Engineer: The target is the transcription elongation factor GreA/GreB C-terminal domain-containing protein from Eubacteriales, possibly just one domain of it.

Target sequence: MHSSNELTSYAFRAILSHLVDMEERKNEIANEIFSDFSTLHDDFDCFIDNYLKKLEELIKMVKIVDKPSHEKLKSLNYLPYVIIGSTVHLENINNLNNYFFKIVNPYHTSNSKDNLSCLSALGKSLMLNKPGDIIKTKLNQDEDECLYKIKSIRYN

Starting minibinder: MSKKELEEKEDEIFDMLIEAIEKLKESGDPNFRPSLKGIARKFKRVMRSLKREDKEKKEKEKKE

Structure prediction before any mutation:
């Protein structure tokens, strides 16, 4: 069983910076995103308070591995739950197809179709879920809801 | 300064950040998040100052 709480120095610093940025800019972010979506504003406020608490918990629990060997690096940066900036490995439990989505914040427009806004329907359904969780969701508007297992969560 | 010198100074600052946070975790501080934020803000300020110093030195070297 690999440890899911061991991070490179780079990943740790990125997550710490992310926590501070979210804390400092939460009101600014709420005003910019939700000026046209009042119902989403309430959801976002509730989400952001819980999310910041989860980021703090993550910082407390992680262990930093300095200068890991190439072999050790393969087992690093796995996370205990989905956060912004992480890549989520999903498996459709019926057909066993695999999908990888990087969760991005709503301000950074993605050029890659594998980037997934944390405020999208799929992104919201994944946020803060854990490896092993089974989520009933659509991957896009054209598909029916299916059951997906979160196989792993990794911070690149 | 050289690219290698800048990287070494950045690494040193990162090591200090990591040490400060590990000490905070060990202390059991009931005000963990405010303390964490303060450490991270100080780190960002020091890094910004280092990058500004490097930029100014490179601009001086071009004029000479």
């Amino acid at each position: 069983m690999h440890s899911s709480n061991e991070l490179t120095s780079y990943a740790f610093r990125a997550i710490l910076s992310h926590l501070v940025d979210m804390e400092e800019r939460k009101n600014e972010i709420a005003n910019e995103i939700f000026s046209d979506f009042s119902t989403l504003h309430d959801d976002f406020d509730c989400f952001i308070d819980n999310y910041l608490k989860k980021l703090e918990e993550l910082i407390k629990m992680v262990k930093i591995v300095d200068k890991p060997s190439h072999e050790k690096l393969k087992s690093l940066n796995y996370l205990p739950y989905v956060i912004i900036g992480s890549t989520v490995h999903l498996e459709n439990i019926n057909n066993l197809n695999n999908y990888f989505f990087k969760i991005v914040n709503p301000y950074h427009t993605s050029n890659s179709k594998d980037n997934l806004s944390c405020l999208s329907a799929l992104g919201k359904s994944l946020m803060l879920n854990k490896p092993g969780d089974i989520i009933k969701t659509k991957l896009n508007q054209d598909e029916d809801e299916c059951l997906y297992k979160i196989k792993s969560i990794r911070y690149n | 300064m050289s690219k290698k010198e800048l990287e070494e100074k950045e690494d040193e600052i990162f090591d200090m950040l990591i040490e400060a946070i590990e000490k905070l975790k060990e202390s059991g501080d009931p005000n963990f998040r405010p303390s964490l934020k303060g450490i991270a803000r100080k780190f960002k300020r020091v890094m910004r100052s280092l990058k500004r110093e490097d930029k100014e030195k490179k601009e001086k070297e071009k004029k000479e």

Analyst: Every structure and every effect on binding here is a computational prediction, with nothing measured.

Engineer: Assess whether F32D+R41H damages binding. The binder's Phe32 rests against target Glu56, Ile59 and Lys60, and its Arg41 forms a salt bridge with target Glu24.

Analyst: It does; predicted binding suffers, and the starting design remains the incumbent. The variant has no reliable placement on the target. Aspartate puts a negative charge near Glu56, and histidine is shorter than arginine and mostly uncharged, so either mutation could be responsible.

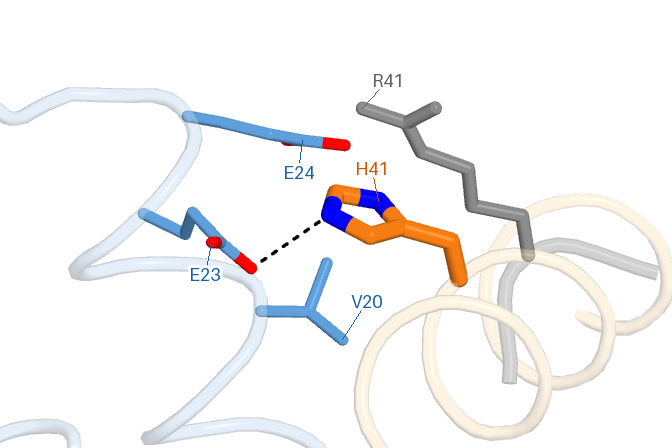
R41H beside target Val20, Glu23 and Glu24, with the old side chain gray, the new one orange and target residues blue. These views use one predicted model apiece and draw its polar contacts as dashes; a bond that most other predictions lack is treated as absent in the text.

Engineer: Say whether E12A+K44F hurts or helps. Binder Glu12 has no consistent target contact, while Lys44 touches target Ser17 and pairs with Asp21.

Analyst: It's predicted to help, and becomes the incumbent. Ala12 makes no lasting contact, and Phe44 lies against target Leu16 and Ser17. Elsewhere, binder Asp15 is no longer close to the like-charged target Asp66, and Lys25 loses its hydrogen bond to the target's Ile59 backbone. Covering nonpolar surface may be worth more than an exposed salt bridge, but neither mutation can be credited alone.

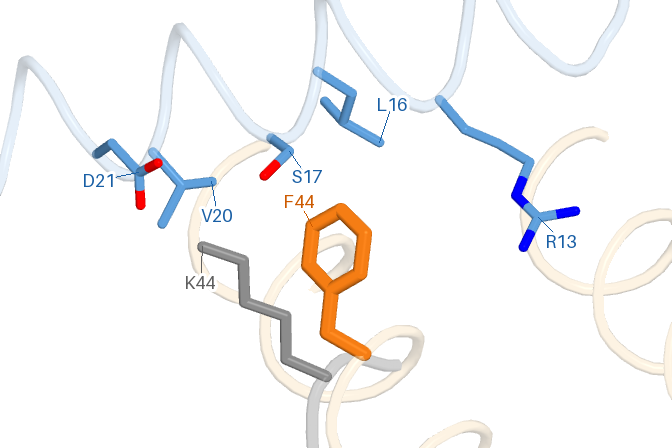
K44F with target Arg13, Leu16, Ser17, Val20 and Asp21.

Engineer: F32S+R41Q: keep or toss, binding-wise? Binder Phe32 now contacts target Glu56 and Lys60, and Arg41 still bridges to Glu24.

Analyst: Toss; predicted binding worsens sharply, with no dependable bound arrangement. Serine gives up the ring's broad surface and glutamine gives up the charge. Both losses plausibly matter, though this pair can't separate them.

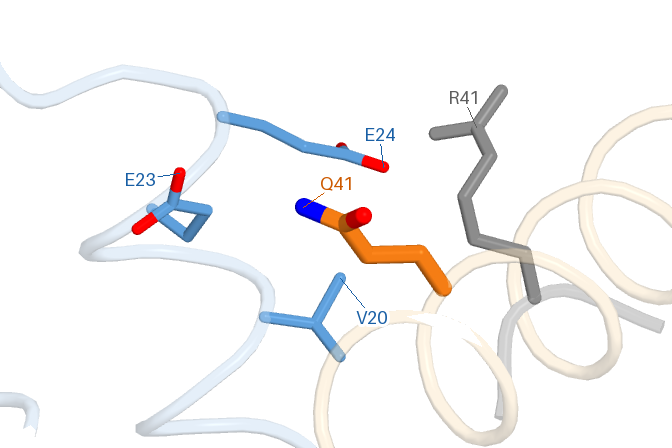
R41Q near target Val20, Glu23 and Glu24.

Engineer: Label R33Y as gain, loss or neutral. Binder Arg33 forms salt bridges with target Glu23 and Glu56, and also leans on Leu52.

Analyst: A large predicted loss. Tyr33 touches target Glu56 and Glu57, and the binder shifts. Its Asp11 gains a salt bridge to target Arg13, but its Phe14 leaves Ser9, Phe12 and Ile64. A neutral ring probably can't replace a positive charge between acidic side chains.

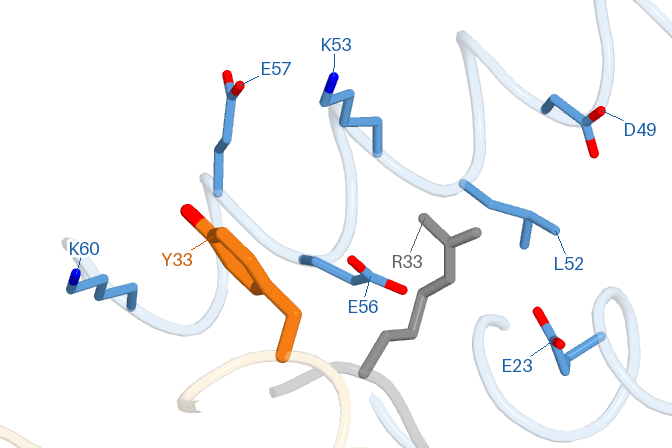
R33Y among target Glu23, Asp49, Leu52, Lys53, Glu56, Glu57 and Lys60.

Engineer: Would M47K hurt how this binder sticks? Its Met47, on the second helix, only grazes target Arg13.

Analyst: Yes, it's predicted to hurt badly, leaving the binding position uncertain. So faint a contact doesn't explain that. Lysine might be repelled by Arg13, or methionine might support the binder's own fold.

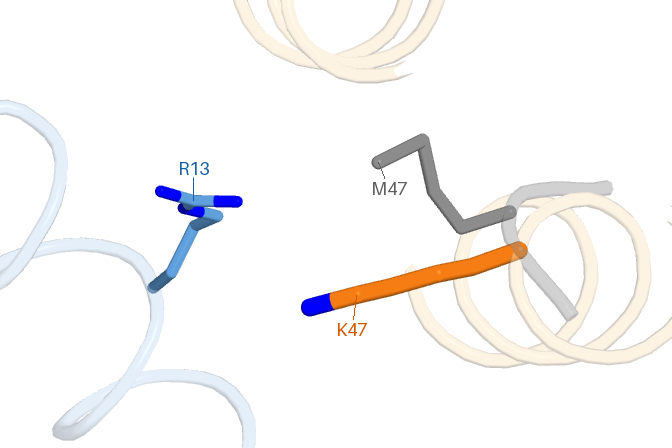
M47K next to target Arg13.

Engineer: Assess whether F43Y damages binding. Binder Phe43 sits against that same target Arg13.

Analyst: It doesn't; predicted binding improves, so Tyr43 joins the incumbent. It still lies against Arg13, and the contacts show no clear cause for the gain. Tyrosine keeps the ring and adds a hydroxyl, which may suit the polar surroundings of an arginine.

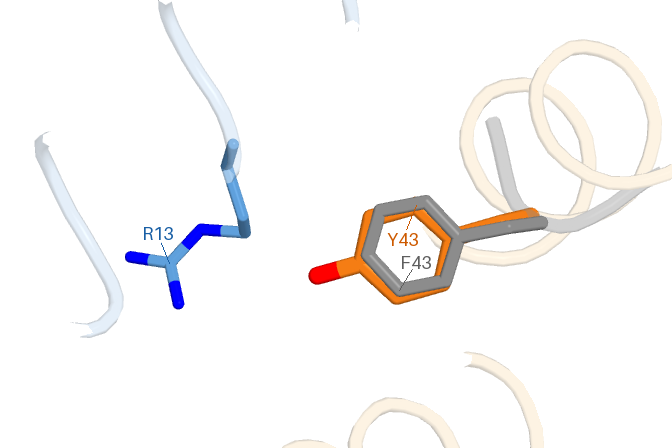
F43Y alongside target Arg13.

Engineer: Say whether A40K hurts or helps. The binder's Ala40 nestles against target Leu16.

Analyst: It hurts, by the prediction. Lys40 reaches target Leu19 and Val20 and forms salt bridges with Glu23 and Glu56, but the binder moves. Its Phe14 loses target Ser9 and Phe12, and its Lys25 trades a backbone hydrogen bond at target Lys60 for one at Ile59. A small residue probably lets the helix sit close, and the new charge pairs don't appear to repay the disturbance.

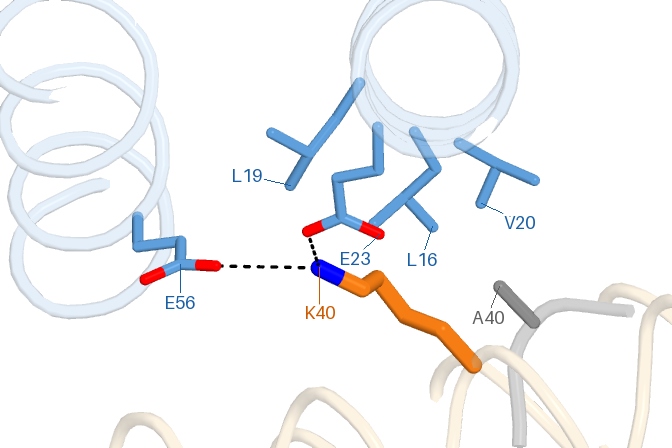
A40K with target Leu16, Leu19, Val20, Glu23 and Glu56.

Engineer: F32K+R41A: keep or toss? Binder Phe32 meets target Glu56 and Lys60, while Arg41 touches Val20 and pairs with Glu24.

Analyst: Toss; binding is expected to be much weaker, and no trustworthy complex emerges. Lysine could in principle pair with Glu56, but it lacks a flat face and brings a positive charge near Lys60. Alanine can't make the Glu24 bridge, so the blame again can't be divided.

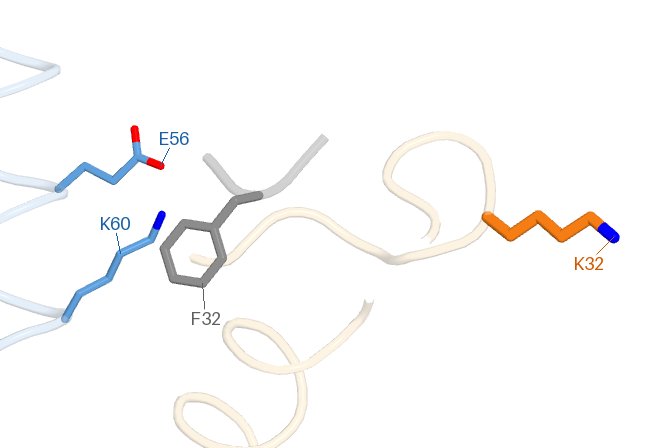
F32K overlaid on the incumbent's pose, near target Glu56 and Lys60.

Engineer: Label R33F+E64Q as gain, loss or neutral. Binder Arg33 bridges target Glu23 and Glu56 and touches Leu52, though it lies near the positive Lys26. Glu64, at the binder's tip, has no regular partner.

Analyst: A heavy loss, as modelled. Phe33 contacts target Leu19 and Glu56, while Gln64 stays free. Binder Phe32 loses target Glu56, and Tyr43 loses Arg13. The missing salt bridges are the likelier cause, given the earlier tyrosine result, although this variant doesn't isolate them.

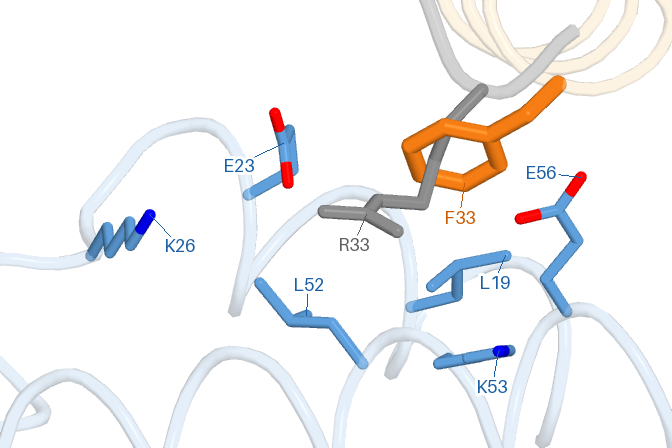
R33F amid target Leu19, Glu23, Lys26, Leu52, Lys53 and Glu56.

Engineer: Would R33Y hurt now that the binder carries Tyr43? Arg33 still holds target Glu23 and Glu56.

Analyst: Yes, it's predicted to hurt a great deal. Tyr33 again settles by target Glu56 and Glu57. Binder Phe44 picks up target Val20, but Phe32 loses Glu56 and Leu36 loses Leu16. Removing the charge seems to loosen the neighbouring packing as well.

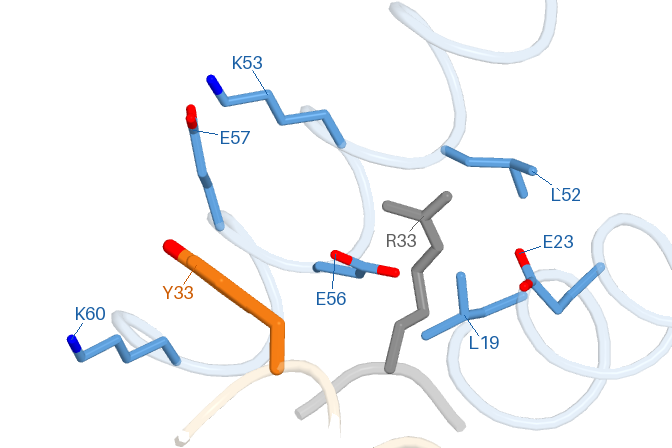
R33Y beside target Leu19, Glu23, Leu52, Lys53, Glu56, Glu57 and Lys60.

Engineer: Assess whether F32E alone damages binding. The binder's Phe32 ring lies across target Glu56 and Lys60.

Analyst: It does; predicted binding suffers severely, and the binder finds no convincing position. This shows that replacing Phe32 can be enough, even with Arg41 intact. Acidic, basic and small polar replacements have all appeared in losing variants, which suggests the site wants a broad nonpolar face against the carbon portions of those target side chains.

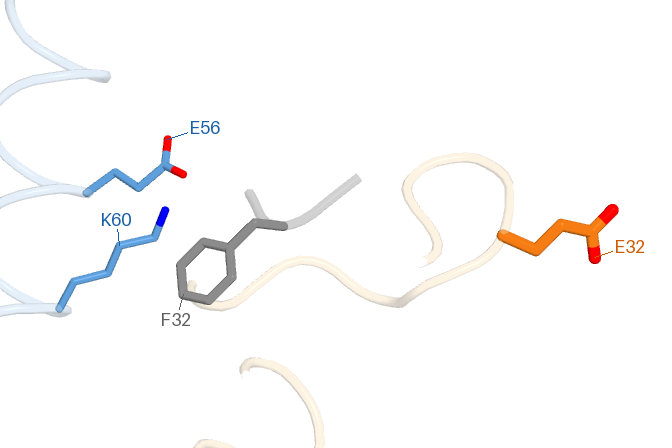
F32E overlaid on the incumbent's pose, near target Glu56 and Lys60.

Engineer: Say whether F44W hurts or helps. Binder Phe44 covers target Leu16 and Ser17.

Analyst: It helps in the prediction, and the incumbent now carries Trp44. The larger ring keeps target Ser17 and contacts Val20 in place of Leu16. Binder Lys37 also moves from target Glu23 to Val20. Tryptophan probably covers this partly nonpolar stretch of target helix more fully.

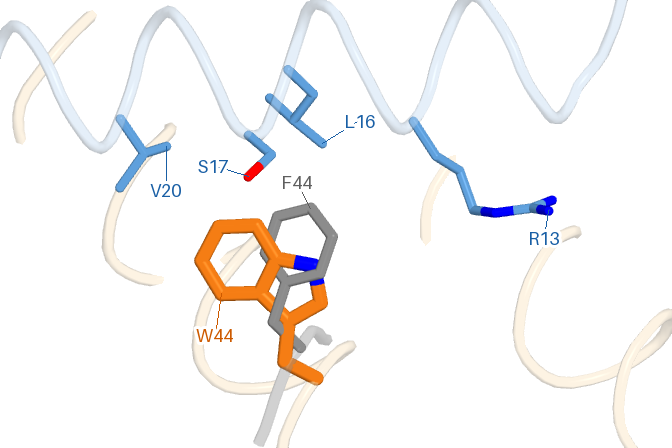
F44W with target Arg13, Leu16, Ser17 and Val20.

Engineer: L6R: keep or toss? Leu6, early in the binder's first helix, has no persistent contact with the target.

Analyst: Either. Predicted binding is about the same, and the incumbent keeps leucine. Arg6 finds no partner, so the position is presumably too far from the interface for its charge to matter.

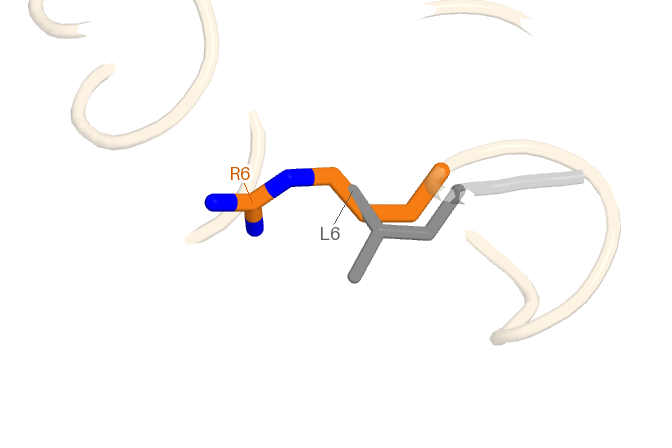
L6R, with no target residue near enough to draw.

Engineer: Label R33Y as gain, loss or neutral with Trp44 in place. Binder Arg33 now pairs with target Asp49 as well as Glu23 and Glu56, and still touches Leu52.

Analyst: A large computed loss, this time without a credible bound pose. The improvement at binder position 44 doesn't compensate, which strengthens the inference that this acidic cluster needs a positive partner.

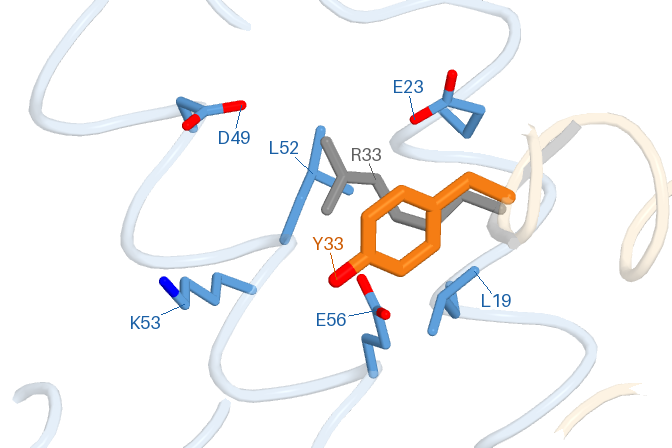
R33Y overlaid on the incumbent's pose, among target Leu19, Glu23, Asp49, Leu52, Lys53 and Glu56.

Engineer: Would D15N hurt? Binder Asp15 began near target Asp66, but has no stable contact in the incumbent.

Analyst: No, likely no real effect on predicted binding, so Asp15 stays. Asn15 makes no steady contact, and binder Arg33 comes close to the like-charged target Lys26. With Asp66 already at a distance, there was probably little repulsion left to relieve.

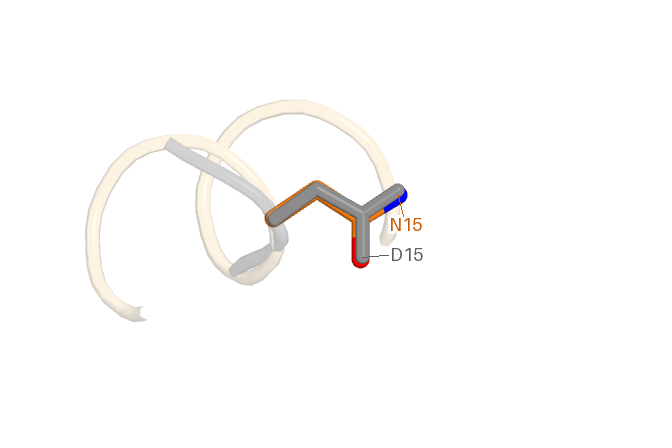
D15N, with no target residue within drawing range.

Engineer: Assess whether L17F damages binding. Leu17, on the binder's first helix, rests on target Leu16.

Analyst: It does; predicted binding falls steeply. Phe17 touches both Leu16 and Phe12 on the target, but binder Phe14 loses Phe12 and Arg33 loses Leu52. Binder Lys25 gains backbone hydrogen bonds to target Ile59 and Val62, while Asp15 returns near Asp66. The bigger ring probably crowds a patch that was already well filled.

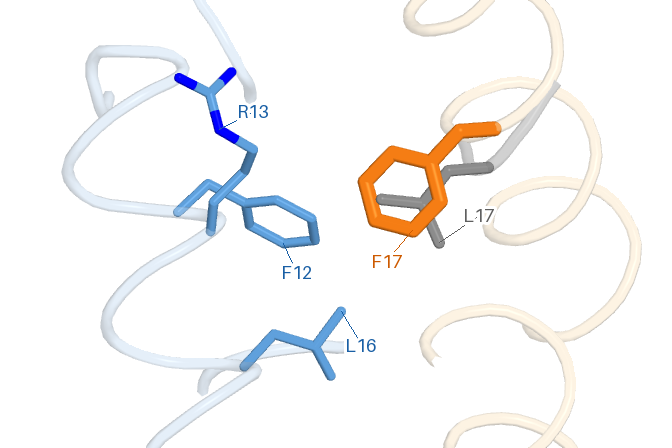
L17F with target Phe12, Arg13 and Leu16.

Engineer: Which design comes out best overall?

Analyst: The one carrying E12A+F43Y+K44W, with position 44 passing through phenylalanine. It's predicted to bind far better than the start, and its modelled interface is confident.

Final sequence: MSKKELEEKEDAIFDMLIEAIEKLKESGDPNFRPSLKGIARKYWRVMRSLKREDKEKKEKEKKE

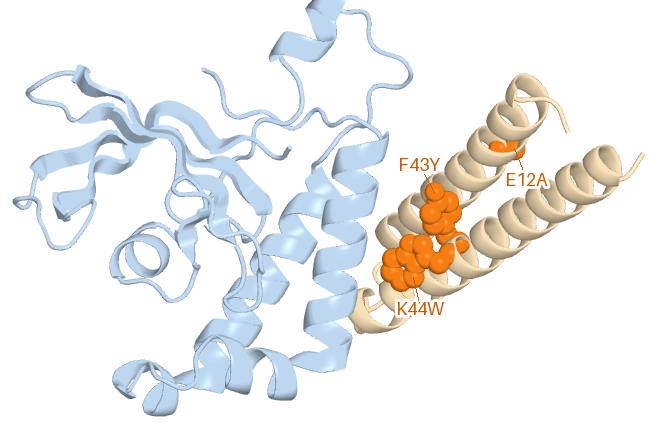
The whole final complex, with the target pale blue, the binder pale orange and side chains that differ from the start as orange spheres.

Engineer: What does this target want from a binder?

Analyst: The predictions favor a nonpolar centre with well-placed positive charges beside it. Binder Phe14, Leu17, Ile18, Ile21, Leu36 and Ala40 cover the patch formed by target Phe12, Leu16, Leu19 and Ile64. Of these, only positions 17 and 40 were varied, and they favor leucine and alanine over the larger residues tried.

On the binder's second helix, the predictions favor phenylalanine at 32 against target Glu56 and Lys60, arginine at 33 for Glu23, Asp49 and Glu56, tyrosine at 43 against Arg13, and tryptophan at 44 over Ser17 and Val20. Binder Arg41 pairs with target Glu24, though its value was never tested alone, and binder Lys25 hydrogen-bonds to the target's Lys60 backbone.

Binder positions 6 and 15 tolerate the changes tried. The predictions argue against polar or charged residues at 32, aromatic rings at 33, lysine at 40 or 47, and extra bulk at 17, even where the replacement makes new contacts of its own.